Changes to a minibinder against RutC

The target is the putative aminoacrylate peracid reductase RutC from Actinomycetes.

Target sequence: MGKESEVMAITLVNPGGLPAVDVYRQVSIASGSKLVFVAGQVAWDADGVTVGEGDLAAQAEQCYVNVATALAAAGASFADVAKLNVHVVDWTPDKMPLLLEGIERAAARLGVTPAAPATLLGVAALDVPEHLIEVEATAVLD

Starting binder sequence: NERQEILAELRKELAEARQEFRRLKREFRRVFKETGSAYSPEARKILRELFRVFSKAAELREMIAELKNQ

Predicted structure:
């Protein structure tokens, strides 16, 4: 097969002049013919029932699994994600280990760890009080 | 075979990294409870270590996935 490499759709960069942050890359450079926009995913199962009530780590895990499910419908995976947006209700820095734990648990189930640039914001509320986190992804495919 | 030996070692390292992550999470919670702050020098050090161990686990997971797909 003399086809150009499709593995190069996403290039992750940590440029000089910005700190290297271990849990994500500063820049993603995406090239491809299709854009995939994933609606913000909250911590619910296929029947719309909340998973992990009161448990940020469990909810983060479920949100990332739900993003993966949505991506798969478009033929994508986290390897194709150019950008993540993470919204956590009443964010305080002491919650970071719980967020990372949820992401790590999702990565273990999925066999891939998200590394795309990520924005983390604290928010006052999401769609319903029991949802503590919402994750939105944008991916690029050839 | 050699491939299976490499995979076994990578999986062992991954399990160790995940165990260390859980230990660091517990340590962070203890320090946070004692100081009331996620920004103390001790809490910040533990969080940096959590980030490093998270990243190490991610790298090991990628290596395992690549080797399995050969």
């Amino acid at each position: 097969m003399g086809k150009e490499s499709e593995v190069m759709a996403i290039t992750l960069v940590n440029p000089g002049g910005l700190p290297a942050v271990d849990v994500y890359r500063q820049v993603s450079i995406a090239s491809g013919s299709k854009l995939v926009f994933v609606a913000g995913q909250v911590a619910w199962d296929a029947d719309g029932v909340t998973v992990g009530e009161g448990d940020l780590a469990a909810q983060a895990e479920q949100c990332y699994v739900n993003v993966a499910t949505a991506l798969a419908a478009a033929g994508a995976s986290f390897a194709d994600v150019a950008k993540l947006n993470v919204h956590v209700v009443d964010w305080t820095p002491d919650k970071m280990p719980l967020l990372l734990e949820g992401i790590e648990r999702a990565a273990a189930r999925l066999g891939v760890t998200p590394a795309a640039p990520a924005t983390l914001l604290g928010v006052a509320a999401l769609d319903v009080p029991e949802h503590l986190i919402e994750v939105e992804a944008t991916a690029v495919l050839d | 075979n050699e491939r299976q030996e490499i995979l076994a070692e990578l999986r062992k390292e991954l399990a160790e990294a995940r165990q260390e992550f859980r230990r660091l999470k517990r340590e962070f919670r203890r320090v946070f409870k004692e100081t009331g702050s996620a920004y103390s020098p001790e809490a910040r050090k533990i969080l940096r270590e959590l980030f490093r161990v998270f990243s190490k686990a991610a790298e090991l997971r990628e290596m395992i996935a690549e080797l399995k797909n050969q």

Every structure and binding effect described here is computed, and none is measured.

Round 1 makes the change p.Arg22Tyr in the binder's first helix, where the arginine has no steady contact with the target. What this produces is tighter predicted binding. The new tyrosine lies against target Glu101 and hydrogen bonds to Glu104, so the gain probably comes from bringing an idle position into the interface. This variant becomes the running best.

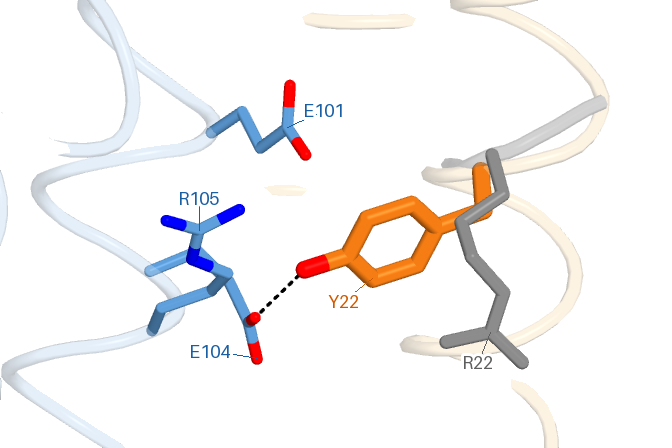
The p.Arg22Tyr change beside target Glu101, Glu104 and Arg105, with the old side chain gray, the new one orange and target residues blue. Dashes in these pictures mark polar contacts in a single prediction; only those that persist from model to model count as bonds in the text.

Round 2 tries p.Arg61Tyr in the binder's second helix. Arg61 forms a salt bridge with target Glu104, rests against Ala107 and Ala108, and hydrogen bonds to Thr113. The modelled complex is far less tightly bound than the running best. Tyrosine still meets both alanines, reaches target Gly111 and hydrogen bonds to Glu104, but these contacts apparently cannot replace the charge pair and the bond to Thr113. Arg61 stays.

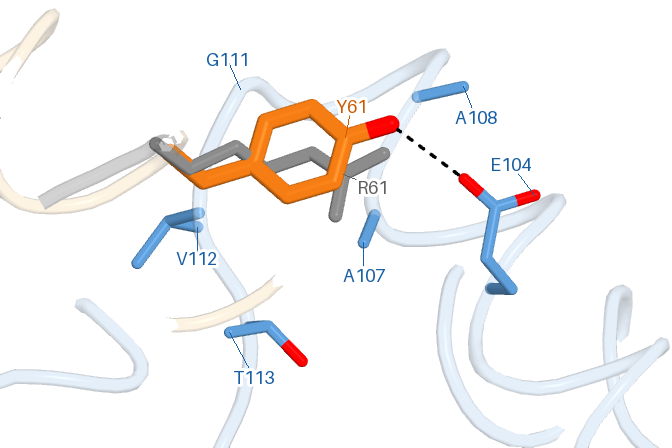
The p.Arg61Tyr change with target Glu104, Ala107, Ala108, Gly111 and Thr113.

Round 3 combines p.Phe21Trp + p.Phe51Arg. Phe21, in the binder's first helix, touches target Leu100 and Glu101, while Phe51, in its second, covers target Val23, Met96 and Leu100. In this variant, the binder's predicted hold is far weaker, and both changes are dropped. The variant cannot be placed reliably on the target, so its contacts are unknown. A bulkier ring or a charge on a nonpolar patch could each be responsible.

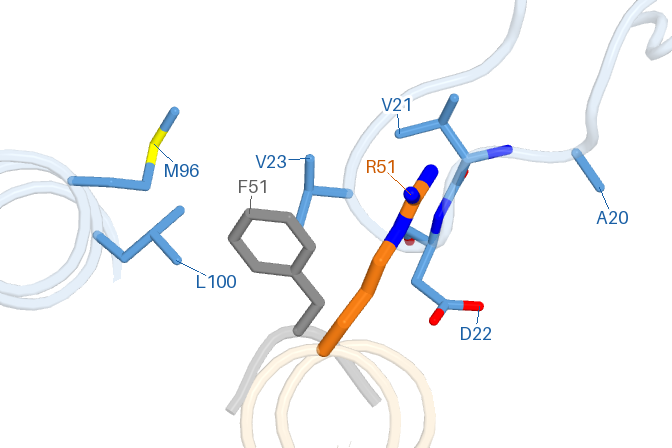
The p.Phe51Arg change, laid onto the earlier design's pose, near target Val23, Met96 and Leu100.

Round 4 pairs p.Phe21Ile + p.Phe32Trp in the first helix, replacing the ring against target Leu100 and Glu101 and the ring against target Asp94, respectively. Adding these changes should make binding far weaker, so neither is kept. Again, no dependable bound arrangement emerges. Losing binder Phe21 is common to this round and the previous one, which suggests that its ring matters, although neither round isolates it.

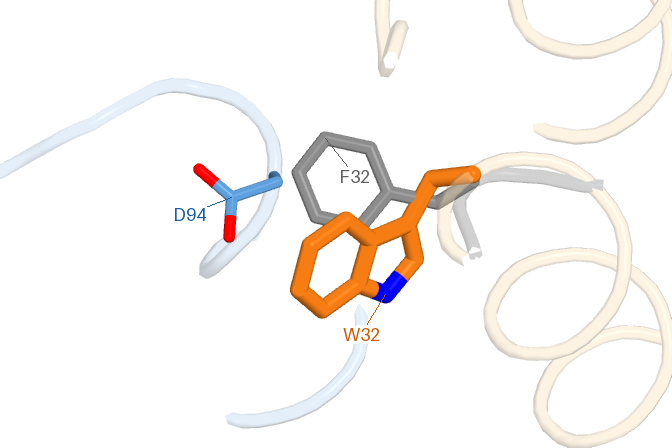
The p.Phe32Trp change, laid onto the earlier design's pose, beside target Asp94.

Round 5 introduces p.Ser40Asp + p.Ser55Gly. Ser40, in the loop between the binder's helices, has no steady target contact. Ser55, in the second helix, touches target Asp22 and hydrogen bonds to its backbone. The pair produces tighter computed binding and is carried forward. Binder Asp40 makes no lasting contact and Gly55 only grazes target Asp22, while binder Phe51 gains a contact with target Val21. Removing the serine side chain may let that target loop settle against the ring, but the effects of the two changes cannot be separated.

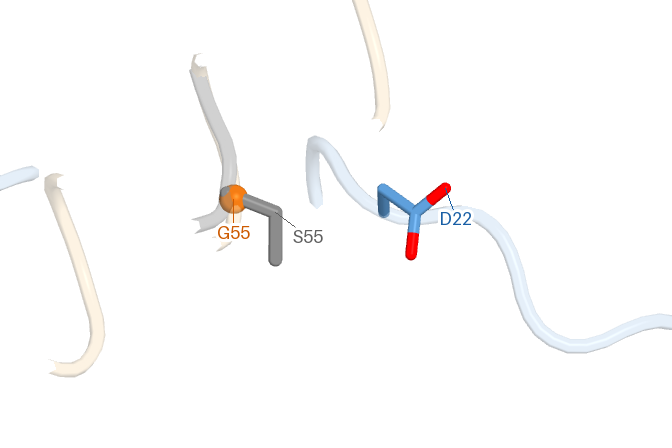
The p.Ser55Gly change beside target Asp22.

Round 6 makes p.Lys25Leu + p.Phe28Tyr in the first helix. Binder Lys25 forms a salt bridge with target Glu101, and binder Phe28 lies against target Asp94 and Pro97. The resulting complex is predicted to hold together more tightly than the running best, and both changes are kept. Leu25 touches target Pro97 and Glu101, while Tyr28 retains only Pro97. Nearby, binder Phe21 reaches target Glu104, and binder Tyr22 loses its hydrogen bond to that residue. Nonpolar packing around the proline plausibly outweighs the lost polar contacts, though neither change can take sole credit.

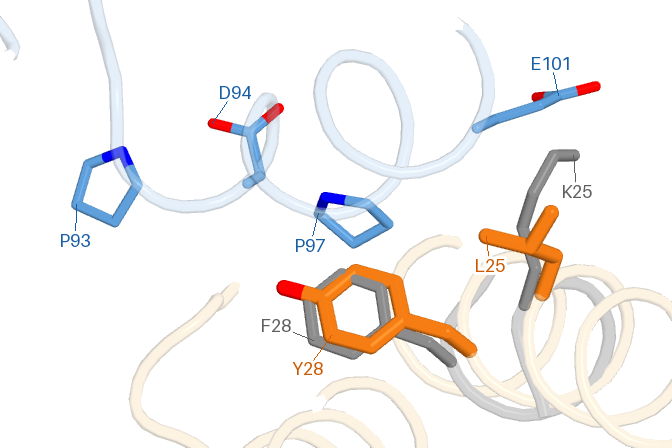
The p.Lys25Leu + p.Phe28Tyr changes with target Pro93, Asp94, Pro97 and Glu101.

Round 7 tries p.Phe54Arg in the second helix, where the ring sits among target Val23, Leu100, Ile103, Glu104 and Thr113. The binder's modelled hold is weaker in this variant, so Phe54 stays. Arginine touches target Val23 and hydrogen bonds to the backbones of Val23 and Pro114, but gives up the other contacts, and binder Phe51 loses target Val21. The new hydrogen bonds seem a poor trade for filling a largely hydrophobic patch.

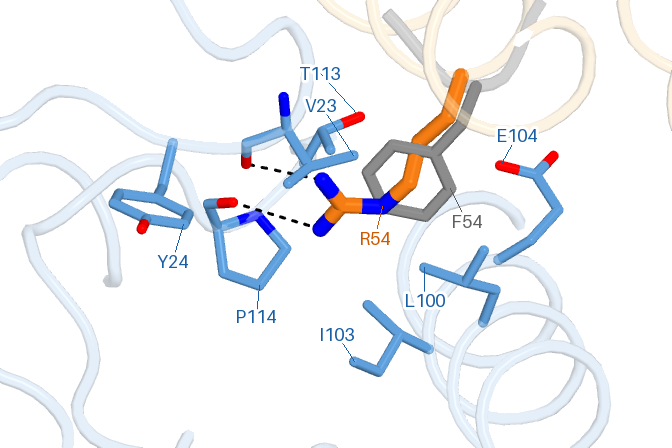
The p.Phe54Arg change among target Val23, Leu100, Ile103, Glu104, Thr113 and Pro114.

Round 8 makes p.Ala58Gly, removing a second-helix methyl group that rests on target Thr113. This change should leave binding about the same. Glycine scarcely reaches the threonine, which suggests that the small contact contributes little. The running best keeps Ala58.

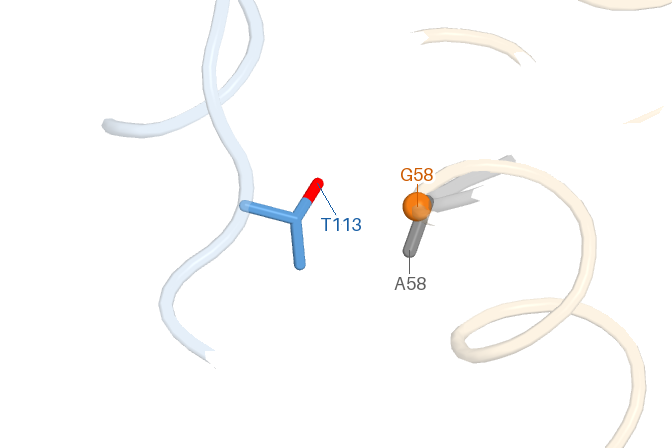
The p.Ala58Gly change beside target Thr113.

Round 9 tests p.Phe51Met, at a ring that now touches target Val21, Val23, Met96 and Leu100. What the change produces is essentially unaltered predicted binding. Methionine keeps only Val23 and Met96 of those partners, so a flexible nonpolar side chain covering part of the patch appears sufficient. With no clear gain, Phe51 remains.

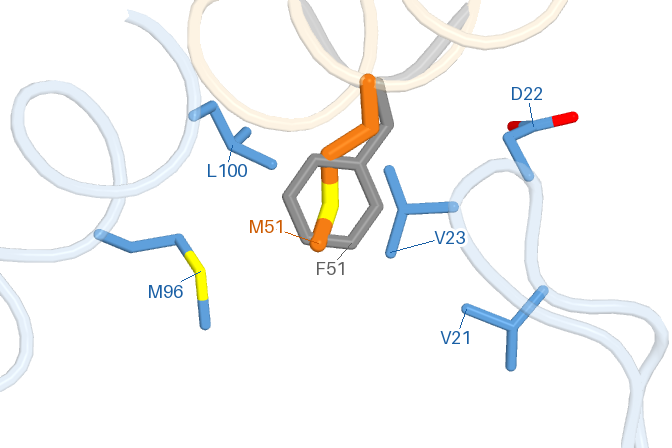
The p.Phe51Met change with target Val21, Val23, Met96 and Leu100.

Round 10 combines p.Arg52Glu + p.Arg61His in the second helix. Binder Arg52 only brushes target Asp22. In the running best, Arg61 retains its salt bridge to target Glu104 and its hydrogen bond to Thr113, and lies against Ala107 and Val112. The computed complex is far less tightly bound than the running best, and the pair is discarded. Glu52 likewise brushes Asp22, while His61 touches target Ala107 and Gly111 and makes neither polar interaction. That loss is the likely cause, as in round 2, although repulsion between binder Glu52 and target Asp22 could contribute.

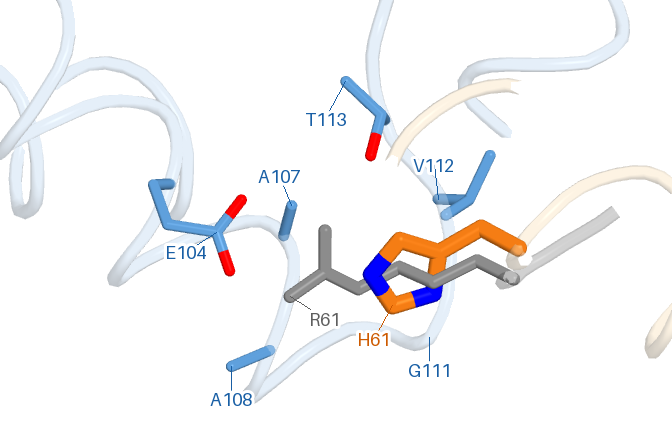
The p.Arg61His change with target Glu104, Ala107, Gly111, Val112 and Thr113.

Round 11 makes p.Asn69Ala near the end of the second helix, where the asparagine has no regular partner on the target. The binder's predicted hold is about unchanged. Alanine finds no partner either, as fits a position outside the interface, and the change is not carried forward.

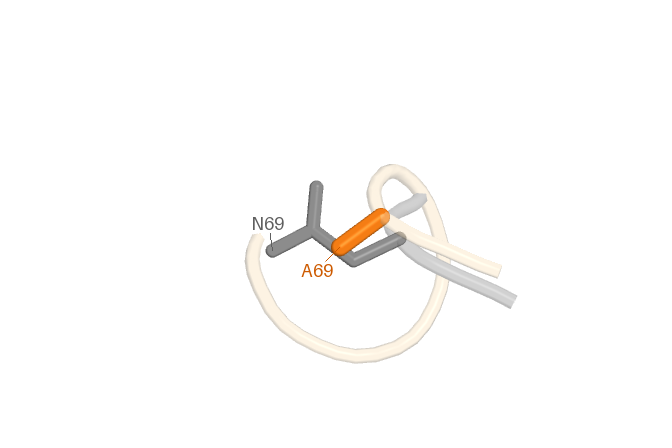
The p.Asn69Ala change, with no target residue close enough to be drawn.

Round 12 pairs p.Tyr22Asp + p.Phe32Lys in the first helix. Binder Tyr22 rests against target Glu101, and binder Phe32 against target Asp94. Adding the pair should weaken binding, so both rings stay. The binder's new Asp22 has no steady contact, while Lys32 forms a salt bridge with target Asp94. In the binder's loop, Tyr39 takes over from Ala38 in touching target Pro93. Lost aromatic packing and an acid placed near the target's glutamates may both cost more than the salt bridge returns.

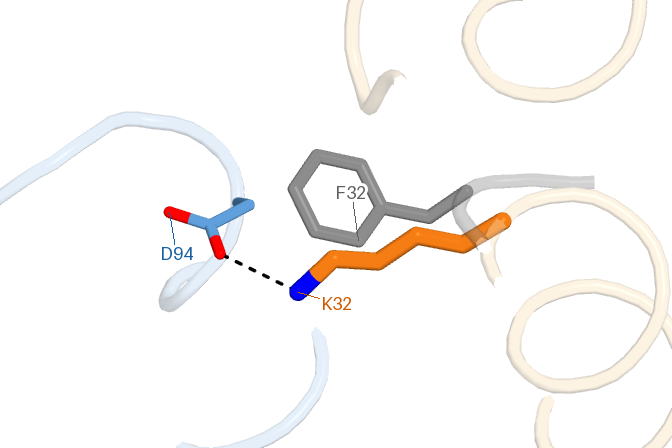
The p.Phe32Lys change beside target Asp94.

Round 13 joins p.Phe51Met + p.Asn69Ala, replacing the ring on target Val21, Val23, Met96 and Leu100 and the asparagine outside the interface. Together they produce much the same computed binding as the running best, as each did alone. Met51 here touches only target Val23, and Ala69 still has no steady contact. Position 51 seems not to need all of the ring's contacts. Neither change is adopted.

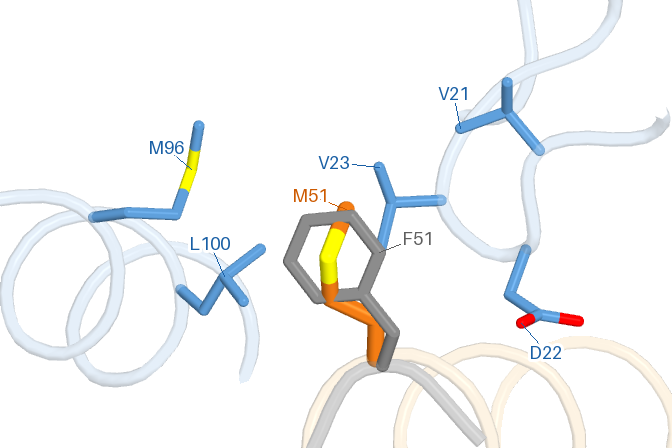
The p.Phe51Met change near target Val21, Asp22, Val23, Met96 and Leu100.

Round 14 introduces p.Ala57Lys + p.Arg61Lys in the second helix. Binder Ala57 just reaches target Glu104, whereas binder Arg61 pairs with that glutamate, bonds to target Thr113 and touches Ala107 and Val112. This complex is predicted to be far less tightly bound than the running best, which stands. Lys57 forms a salt bridge with Glu104, but Lys61 only skims the target, and binder Arg18 loses its packing against Glu104. Positive charge alone seems insufficient at position 61, perhaps because lysine lacks arginine's reach and its flat, hydrogen-bonding guanidinium group. Lys57 may also disturb the arrangement around Glu104.

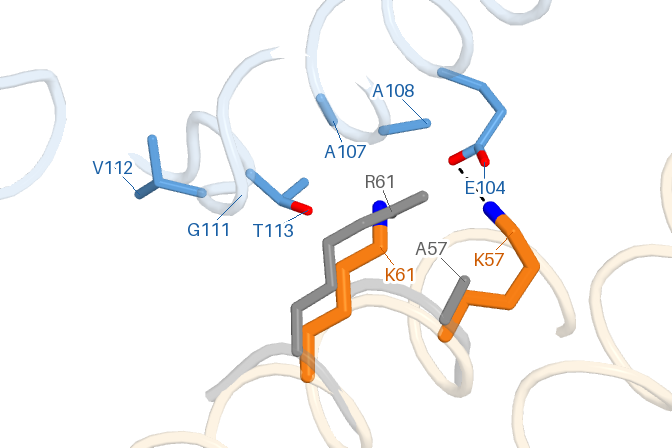
The p.Ala57Lys + p.Arg61Lys changes with target Glu104, Ala107, Ala108, Val112 and Thr113.

Round 15 tries p.Leu50Tyr in the second helix, where leucine sits against target Pro97. In this variant, the binder's expected hold is far weaker, and Leu50 stays. Tyrosine touches target Pro97 and Leu100 and hydrogen bonds to the proline's backbone, but binder Leu47 loses target Met96, and binder Phe51 loses target Val21. The larger side chain may wedge the surfaces apart, gaining contacts at its neighbors' expense.

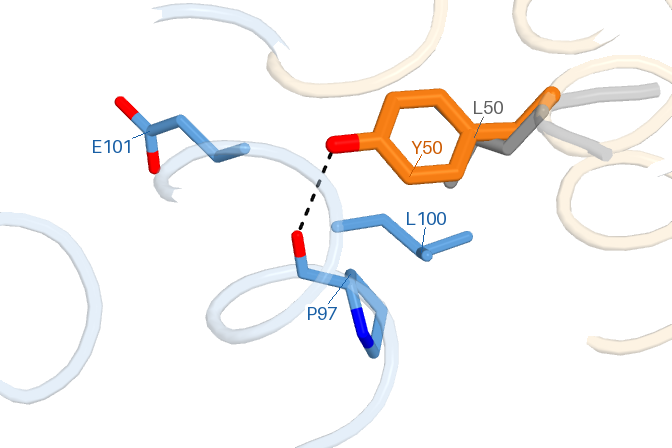
The p.Leu50Tyr change with target Pro97, Leu100 and Glu101.

Round 16 makes p.Phe32Arg alone, at the first-helix ring lying against target Asp94. Adding this change should make binding weaker, so it is set aside. Arginine keeps the contact and adds a salt bridge to Asp94, and binder Tyr39 gains target Pro93, so the contacts do not explain the result. One possibility, which also fits the lysine in round 12, is that an exposed charge pair does not repay the cost of shedding water and ordering a flexible side chain.

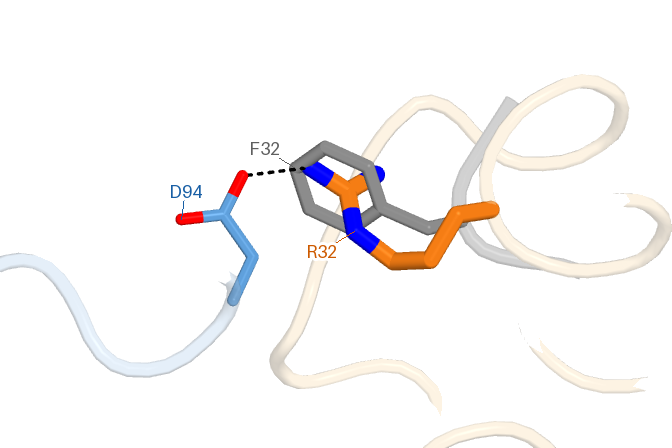
The p.Phe32Arg change beside target Asp94.

Round 17 combines p.Glu34Arg + p.Phe51Met. Glu34, in the binder's first helix, has no lasting target contact, and binder Phe51 covers target Val21, Val23, Met96 and Leu100. What the pair produces is roughly unaltered predicted binding, and neither change is kept. Arg34 also has no steady partner, while Met51 touches target Val23 and Leu100. The charge reversal probably lies too far from the interface to matter, and methionine again seems an adequate substitute.

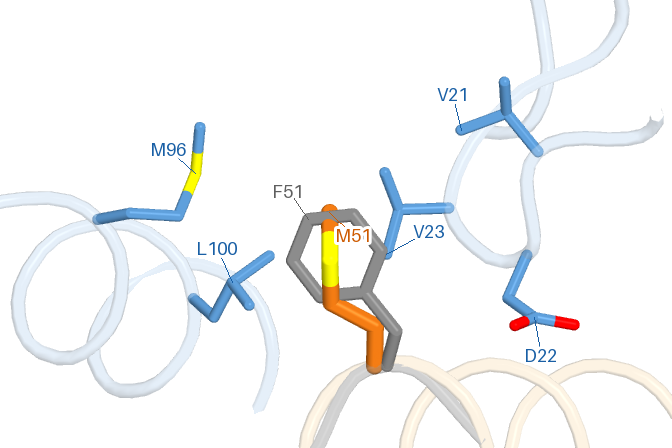
The p.Phe51Met change beside target Val21, Val23, Met96 and Leu100.

The best design overall is the one reached in round 6, carrying p.Arg22Tyr + p.Lys25Leu + p.Phe28Tyr + p.Ser40Asp + p.Ser55Gly. It is predicted to bind far more tightly than the starting design, and its interface is modelled with confidence.

Final binder sequence: NERQEILAELRKELAEARQEFYRLLREYRRVFKETGSAYDPEARKILRELFRVFGKAAELREMIAELKNQ

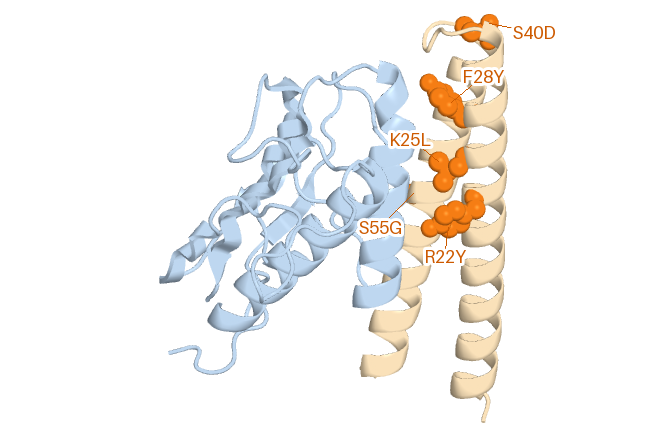
The whole final complex, with the target pale blue, the binder pale orange and the side chains that differ from the start as orange spheres.

Against this target, the predictions favor a binder that lays nonpolar and aromatic side chains along the target's helical stretch from Pro93 to Glu104 and the neighboring loop at Val21 and Val23. Binder Phe54, and probably Phe21, supply the central rings around target Leu100, and position 51 accepts phenylalanine or methionine. Binder Leu25, Tyr28, Leu47 and Leu50 surround target Pro97, with leucine strongly preferred over tyrosine at position 50. Even beside the target's acids, rings can fare better than positive charges, as with binder Tyr22 against target Glu101 and binder Phe32 against target Asp94.

The charged residue that the predictions favor most clearly is binder Arg61, which links target Glu104 and Thr113. Binder Arg18 also pairs with Glu104, though no round changes it. Binder positions 34, 58 and 69 tolerate the substitutions tried, and Gly55 with Asp40 is favored as a pair. The predictions argue against replacing Arg61, even with lysine, putting a charge into the hydrophobic center, adding bulk at position 50, or trading a well-seated ring for an extra salt bridge or hydrogen bond.